# A nanobody against a bacterial RelE/ParE family toxin

Target, a type II toxin-antitoxin system RelE/ParE family toxin: MELTFSKDALKFLKKLPTKDVKRVQTKILYLLNSVEQSGLVPSGELDIKALEGEWQGFLRMRVGKIRIIFAINSELDELQIHGINFRGNAYKTLSVDHAVALKIRT

Starting nanobody: QVQLQESGGGTVQPGGSLKLSCSAAPEISEDLIGMGWFRQAPGQEREFVAGIFLRFGRTYYADSVKGRFTISRDNAMNAVYLQMNSVKAEDTAVYYCAASPILGTFRREENYDYWGQGTQVTVSS

The two are predicted to dock like this:
């Protein structure tokens, strides 16, 4: 399973303090390994919720004050990191976009 | 100041084997999360060959090298190796080591902050 990042997610990750970067990366790699090993999102071990409504098809993982928006694309065999933001900012950067939804469905 | 240093390049016969090495300077090695290899043949764009997550050992390969090349790391997490087996003429290129302190899409050049100067591999009959 390949790990991919949006440009905005990478930019945010590069701006985080070193301690926060290390915490986020550890959780993302744990998520990647868990999905690849078991085929399951480890929602009991990680603070993960499925998003609904305009964000349907996305999941959100919390790491302290940081929110990670991601999707699993089974057709491409990808774990896609779409956004990394502080609480509150994640909702402002994930406006409903039919073009984004179409990319996820294909 | 050299932050990544490749070695092991040279001439090899078709079907032969070669092992490349890349070491990270101590100034950067503790913070690295991934390392990889890219290559560039004359007149071509630089392309991804192989990558590894240093701490977790997960590896990725270009389709053109799967089953022939193996990326590995040393126990100290400050060096990587590219074992090249069953080499072909199309493997002739300058091989570049790359490293990143941050997760990213490791198949893409723009995700790597550190680059070696390259080592020539020539496959000739």
């Amino acid at each position: 399973m390949e790990l991919t990042f949006s440009k905005d997610a990478l930019k945010f990750l590069k701006k985080l303090p070193t301690k926060d970067v290390k915490r986020v990366q550890t959780k993302i790699l744990y998520l990647l390994n868990s999905v690849e090993q078991s085929g399951l999102v480890p929602s009991g071990e990680l603070d993960i919720k499925a998003l609904e409504g305009e964000w349907q098809g996305f999941l959100r993982m919390r790491v302290g004050k940081i929110r990670i928006i991601f999707a699993i694309n089974s057709e491409l065999d990808e774990l896609q990191i779409h956004g990394i933001n502080f609480r509150g900012n994640a909702y402002k950067t994930l406006s409903v976009d039919h073009a984004v939804a179409l990319k996820i469905r294909t | 100041q050299v932050q990544l240093q490749e070695s092991g390049g040279g001439t090899v016969q078709p079907g032969g084997s070669l092992k490349l090495s890349c070491s990270a300077a101590p100034e950067i090695s503790e913070d690295l999360i991934g390392m990889g290899w890219f290559r560039q043949a004359p007149g071509q764009e630089r392309e991804f060959v192989a990558g590894i997550f240093l701490r977790f050992g997960r590896t990725y390969y270009a389709d053109s090298v799967k089953g022939r090349f193996t990326i590995s790391r040393d126990n100290a997490m400050n060096a990587v190796y590219l074992q090249m087996n069953s080499v072909k003429a199309e493997d002739t290129a300058v091989y570049y080591c790359a490293a990143s302190p941050i997760l990213g899409t490791f198949r893409r050049e723009e995700n790597y902050d550190y680059w070696g100067q390259g080592t020539q591999v020539t496959v000739s009959s």

The site combines the target's N-terminal segment, including strand residues Glu2, Leu3 and Phe5, with a helical surface running from Lys7 to Glu36. There, hydrophobic Leu10, Leu13, Leu29 and Leu32 lie among polar and charged side chains. Numbering is sequential along each chain and follows no antibody scheme.

All structures and effects on binding here are computed, not measured. Each trial alters the template, the best design so far.

## CDR3 and neighbouring CDR1

Trial 1 puts histidine in place of the nanobody's Ile33, glutamate in place of Ile102 and tryptophan in place of Leu103, and is predicted to impair binding severely. In the template, Ile33 rests on target Gln25, Ile102 on Leu13 and Lys14, and Leu103 among Leu3, Phe5, Gln25, Ile28 and Leu29. The variant has no reliable pose, and no single substitution can be blamed.

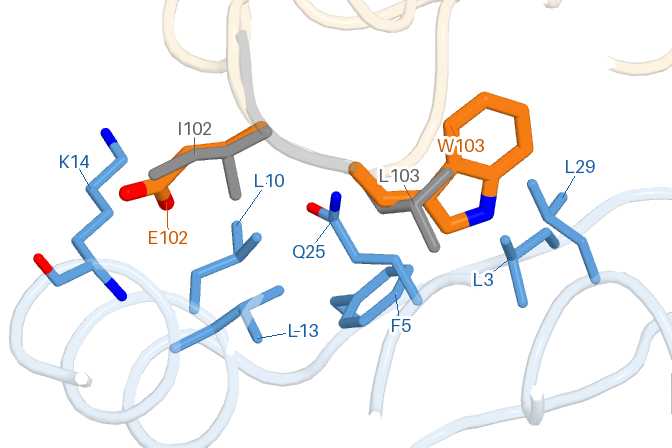
Trp103 and Glu102 overlaid on the template's pose near target Phe5, Leu13, Lys14 and Gln25, with old side chains gray, new ones orange and target residues blue. The close-ups each come from a single predicted structure, whose polar contacts are dashed; only those that persist from model to model count as bonds in the text.

Trial 2, tryptophan in place of Leu103 alone, is also predicted to impair binding greatly. Leucine occupies a largely hydrophobic pocket while its backbone hydrogen-bonds to target Gln25. The variant cannot be placed confidently, perhaps because the indole is too large.

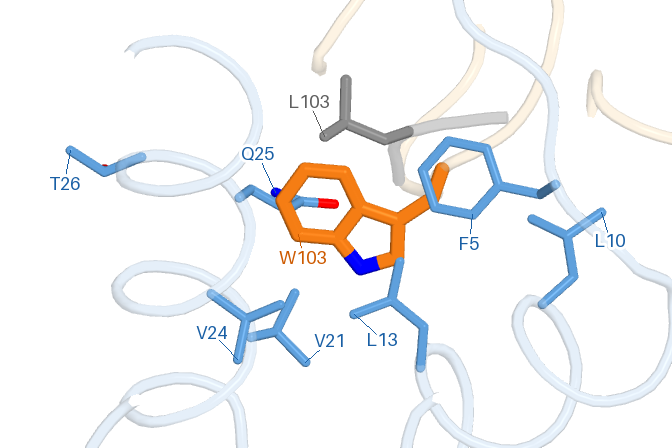
Trp103 overlaid on the template's pose near target Phe5, Leu10, Leu13 and Gln25.

With lysine in place of Ile102, trial 3 is predicted to impair binding sharply. No dependable pose emerges. The substitution probably sacrifices hydrophobic contact with target Leu13 and brings a positive charge up to Lys14.

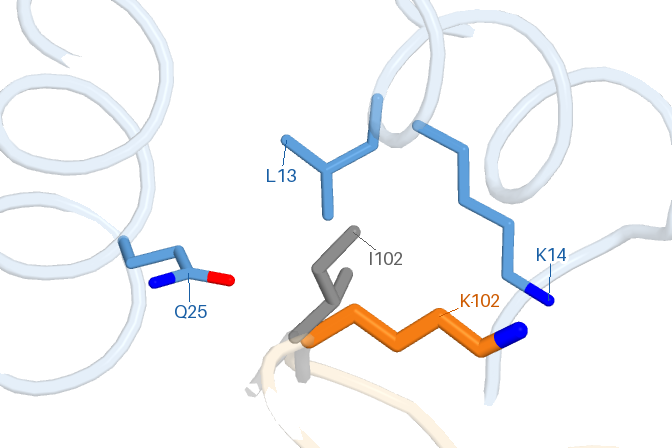
Lys102 overlaid on the template's pose near target Leu13, Lys14 and Gln25.

Trial 4 combines asparagine in place of Pro101 with proline in place of Thr105 and is predicted to impair binding heavily. Pro101 only grazes target Gln25, while Thr105 hydrogen-bonds to the Phe5 backbone. Either change could reshape CDR3, and the variant's position is uncertain.

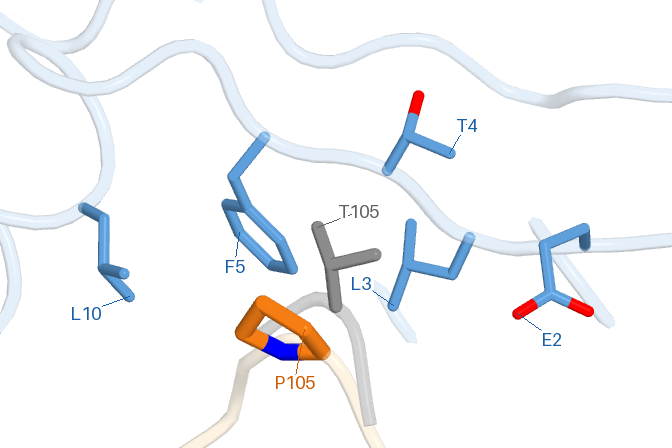
Proline in place of Thr105, with target Glu2, Leu3, Thr4, Phe5 and Leu10.

Tyrosine in place of Leu103, in trial 5, is predicted to impair binding greatly. As with tryptophan, no trustworthy pose results, suggesting that the pocket between target Phe5 and Leu29 suits an aliphatic side chain better than a bulky ring.

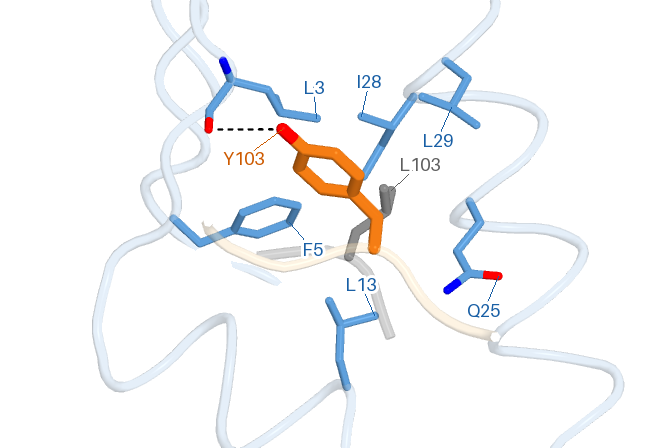
Tyrosine in place of Leu103, with target Leu3, Phe5, Gln25, Ile28 and Leu29.

## Contacts across the three loops

Trial 6 puts alanine in place of Ile33, isoleucine in place of Phe56 and lysine in place of Arg58, and is predicted to improve binding. Ala33 retains only a faint contact with target Gln25, and Ile56 still covers Leu29. Lys58 keeps the Glu36 salt bridge and Leu32 contact, exchanging a hydrogen bond to Asn33 for one to the Met1 backbone. Elsewhere, the nanobody's Asp31 gains a salt bridge to target Lys22, while Leu103 leaves Leu3. The credit cannot be divided, and all three substitutions enter the template.

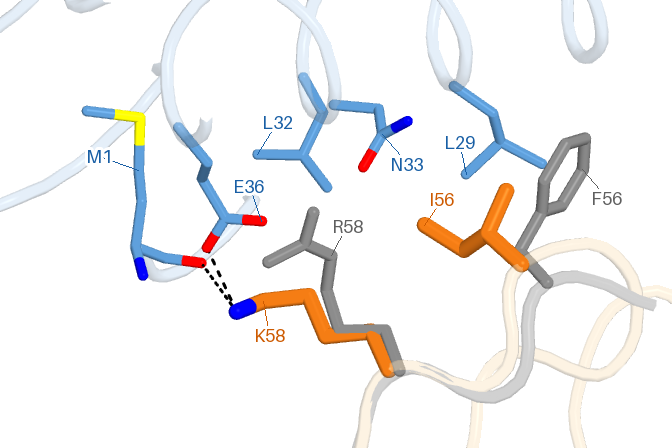
Lysine in place of Arg58 and isoleucine in place of Phe56, with target Met1, Leu29, Leu32, Asn33 and Glu36.

Trial 7, with aspartate in place of Ile102, tyrosine in place of Gly104 and tryptophan in place of Arg107, is predicted to impair binding severely. In the template, Ile102 leans on target Lys14, Gly104 skims Leu3, Phe5 and Leu10, and Arg107 pairs with Glu2. Crowding, lost packing or lost charge pairing could each explain why no reliable pose is found.

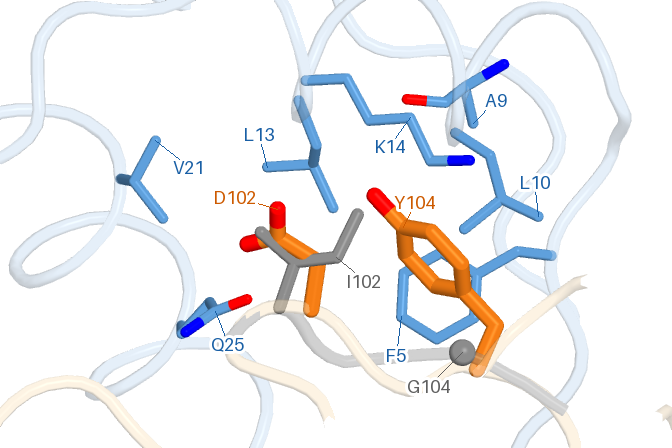
Tyr104 and Asp102 overlaid on the template's pose near target Phe5, Leu10, Leu13 and Lys14.

Glutamate in place of Ile56, proline in place of Lys58 and aspartate in place of Thr105 make up trial 8, which is predicted to impair binding greatly. The pose is unresolved. These changes put a charge where isoleucine covers target Leu29, remove the partner of Glu36, and add an acid where Thr105 now only brushes the strand bearing Glu2. Any could contribute.

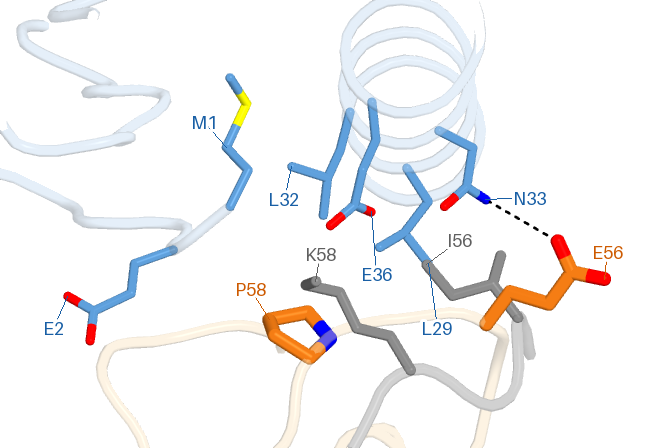
Proline in place of Lys58 and glutamate in place of Ile56, with target Met1, Leu29, Leu32 and Glu36.

In trial 9, glycine in place of Ala33 is predicted to impair binding drastically, leaving no credible pose. Alanine hardly reaches target Gln25, so contacts do not explain this. Glycine may make CDR1 too flexible.

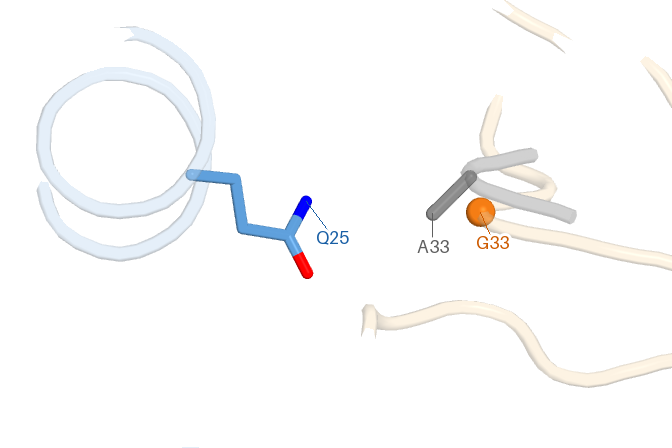
Glycine in place of Ala33, with target Gln25.

Trial 10 brings isoleucine in place of Leu103, glutamate in place of Gly104 and lysine in place of Arg108, and is predicted to impair binding heavily. Leu103 is the closely packed residue, whereas Gly104 and Arg108 merely graze target Phe5. Altered branching or a charge near that ring might be responsible, but the variant has no dependable pose and the effects are inseparable.

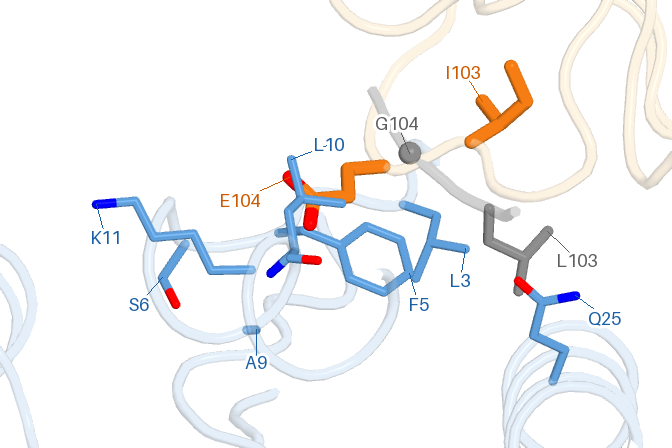
Ile103 and Glu104 overlaid on the template's pose near target Leu3, Phe5, Leu10 and Gln25.

## The target's N-terminal segment and Glu36

Isoleucine in place of Arg107, in trial 11, is predicted to impair binding. The salt bridge to target Glu2 disappears, and the new side chain touches the target's own Ile104 instead. That contact apparently cannot make up for the charge pair.

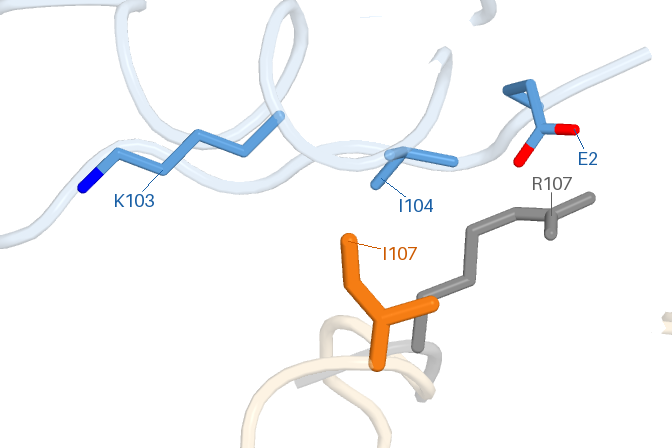
Isoleucine in place of Arg107, with target Glu2, Lys103 and Ile104.

Trial 12 has arginine in place of Tyr60 and is predicted to impair binding. Arginine keeps the hydrogen bond to the target's Met1 backbone and adds a salt bridge to Glu36, but loses tyrosine's packing against Glu2. The nanobody's Lys58 also slips off Leu32. Since Lys58 already pairs with Glu36, another cation may add little.

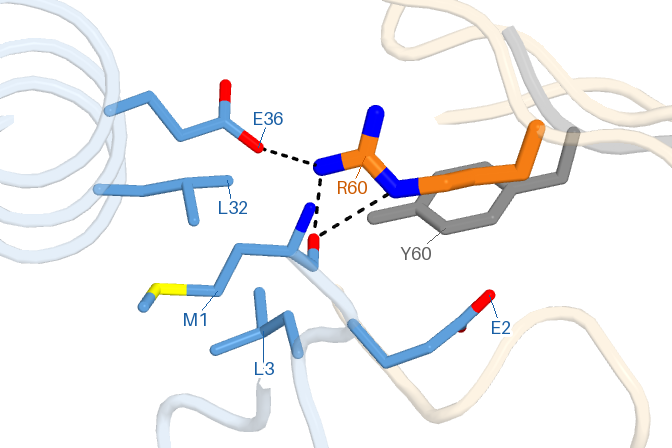
Arginine in place of Tyr60, with target Met1, Glu2, Leu32 and Glu36.

With methionine in place of Lys58, trial 13 is predicted to impair binding. Methionine still lies against target Leu32 and Glu36 but forms neither the salt bridge nor the Met1 hydrogen bond. The charged tip therefore seems to matter.

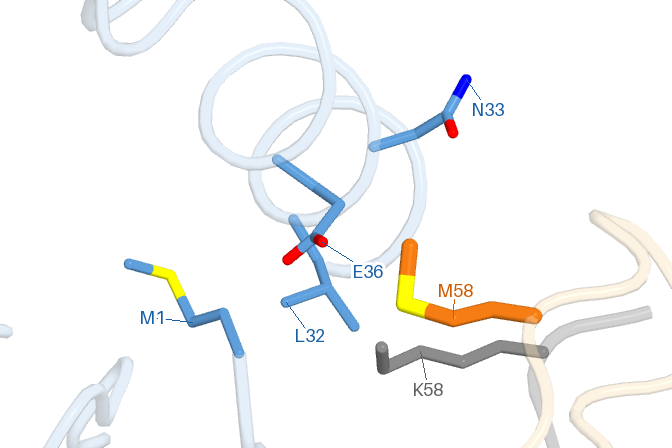
Methionine in place of Lys58, with target Met1, Leu32, Asn33 and Glu36.

Arginine in place of Thr105, in trial 14, is predicted to improve binding. Where threonine only brushes the strand, arginine hydrogen-bonds to the target's Phe5 backbone and extends along Lys7 and Leu10, so its reach probably helps. The nanobody's Pro101 also gains a backbone hydrogen bond to target Gln25, and Leu103 trades Ile28 for Leu3. Arg105 is carried forward.

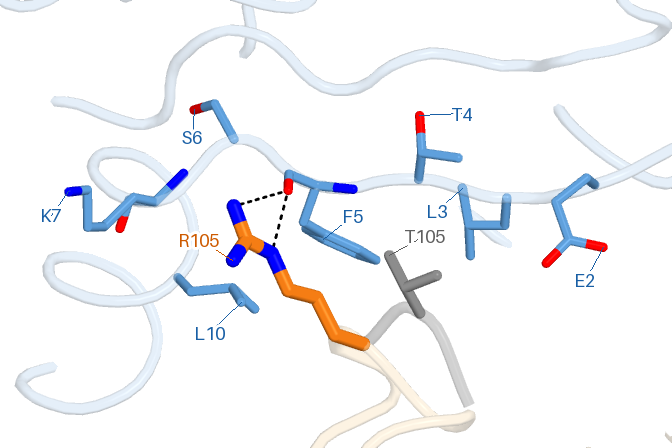
Arginine in place of Thr105, with target Phe5, Lys7 and Leu10.

## The helix face around Thr26 and Leu29

Trial 15, glutamate in place of Arg55, is predicted to improve binding. Both side chains touch and hydrogen-bond to target Thr26, but glutamate also contacts Leu29. A negative charge may additionally suit a helix carrying Lys22, although no salt bridge appears. Glu55 joins the template.

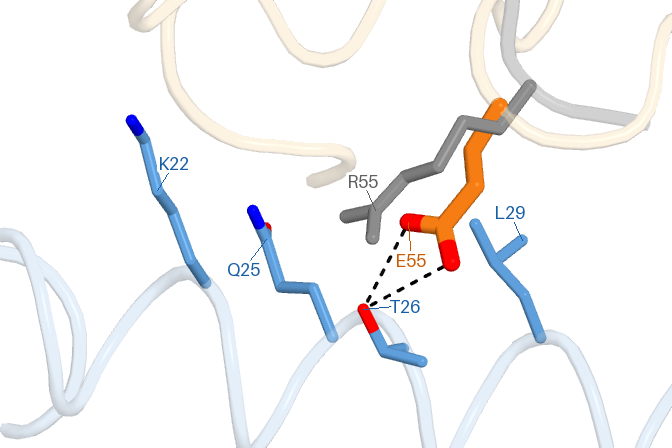
Glutamate in place of Arg55, with target Lys22, Gln25, Thr26 and Leu29.

Methionine in place of Gly34 and leucine in place of Phe53, together in trial 16, are predicted to improve binding. Position 34 makes no persistent target contact before or after. Leu53 keeps target Leu29 but gives up Leu3 and Leu32, and Leu103 also loses Leu3. The contacts do not explain the gain, which might arise within the nanobody. Both substitutions are kept.

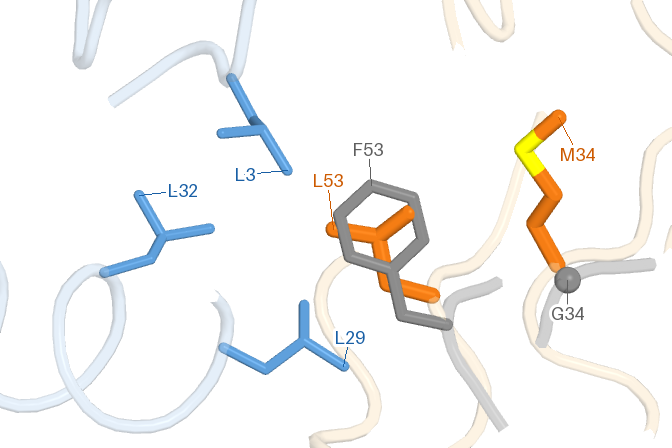
Leucine in place of Phe53 and methionine in place of Gly34, with target Leu3, Leu29 and Leu32.

## The whole interface

The best design is that of trial 16, carrying Ala33, Met34, Leu53, Glu55, Ile56, Lys58 and Arg105. It is predicted to bind far better than the starting nanobody, and its interface is modelled with confidence.

Final nanobody: QVQLQESGGGTVQPGGSLKLSCSAAPEISEDLAMMGWFRQAPGQEREFVAGILLEIGKTYYADSVKGRFTISRDNAMNAVYLQMNSVKAEDTAVYYCAASPILGRFRREENYDYWGQGTQVTVSS

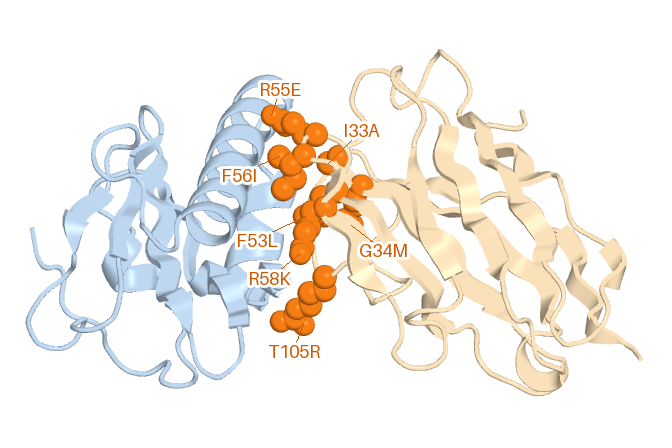
The final complex, with the target pale blue, the nanobody pale orange and side chains that differ from the start as orange spheres.

The predictions favor an aliphatic centre: nanobody Leu103 against target Phe5, Gln25 and Leu29, Ile102 against Leu13 and Lys14, and Leu53 and Ile56 over Leu29. Backbone hydrogen bonds from Pro101 and Leu103 hold target Gln25.

Around that centre they favor matched polar partners: nanobody Lys58 with target Glu36, Arg107 with Glu2, Asp31 with Lys22 and Glu55 with Thr26. Tyr60 and the long Arg105 bond to the target backbone at Met1 and Phe5, respectively.

They disfavor bulky aromatics at nanobody position 103, lysine at 102, glycine at 33, arginine at 60, and hydrophobic replacements for the cations at 58 and 107. Acids at 56, 102, 104 and 105 occur only in combinations that fare poorly, so the case against each is less certain.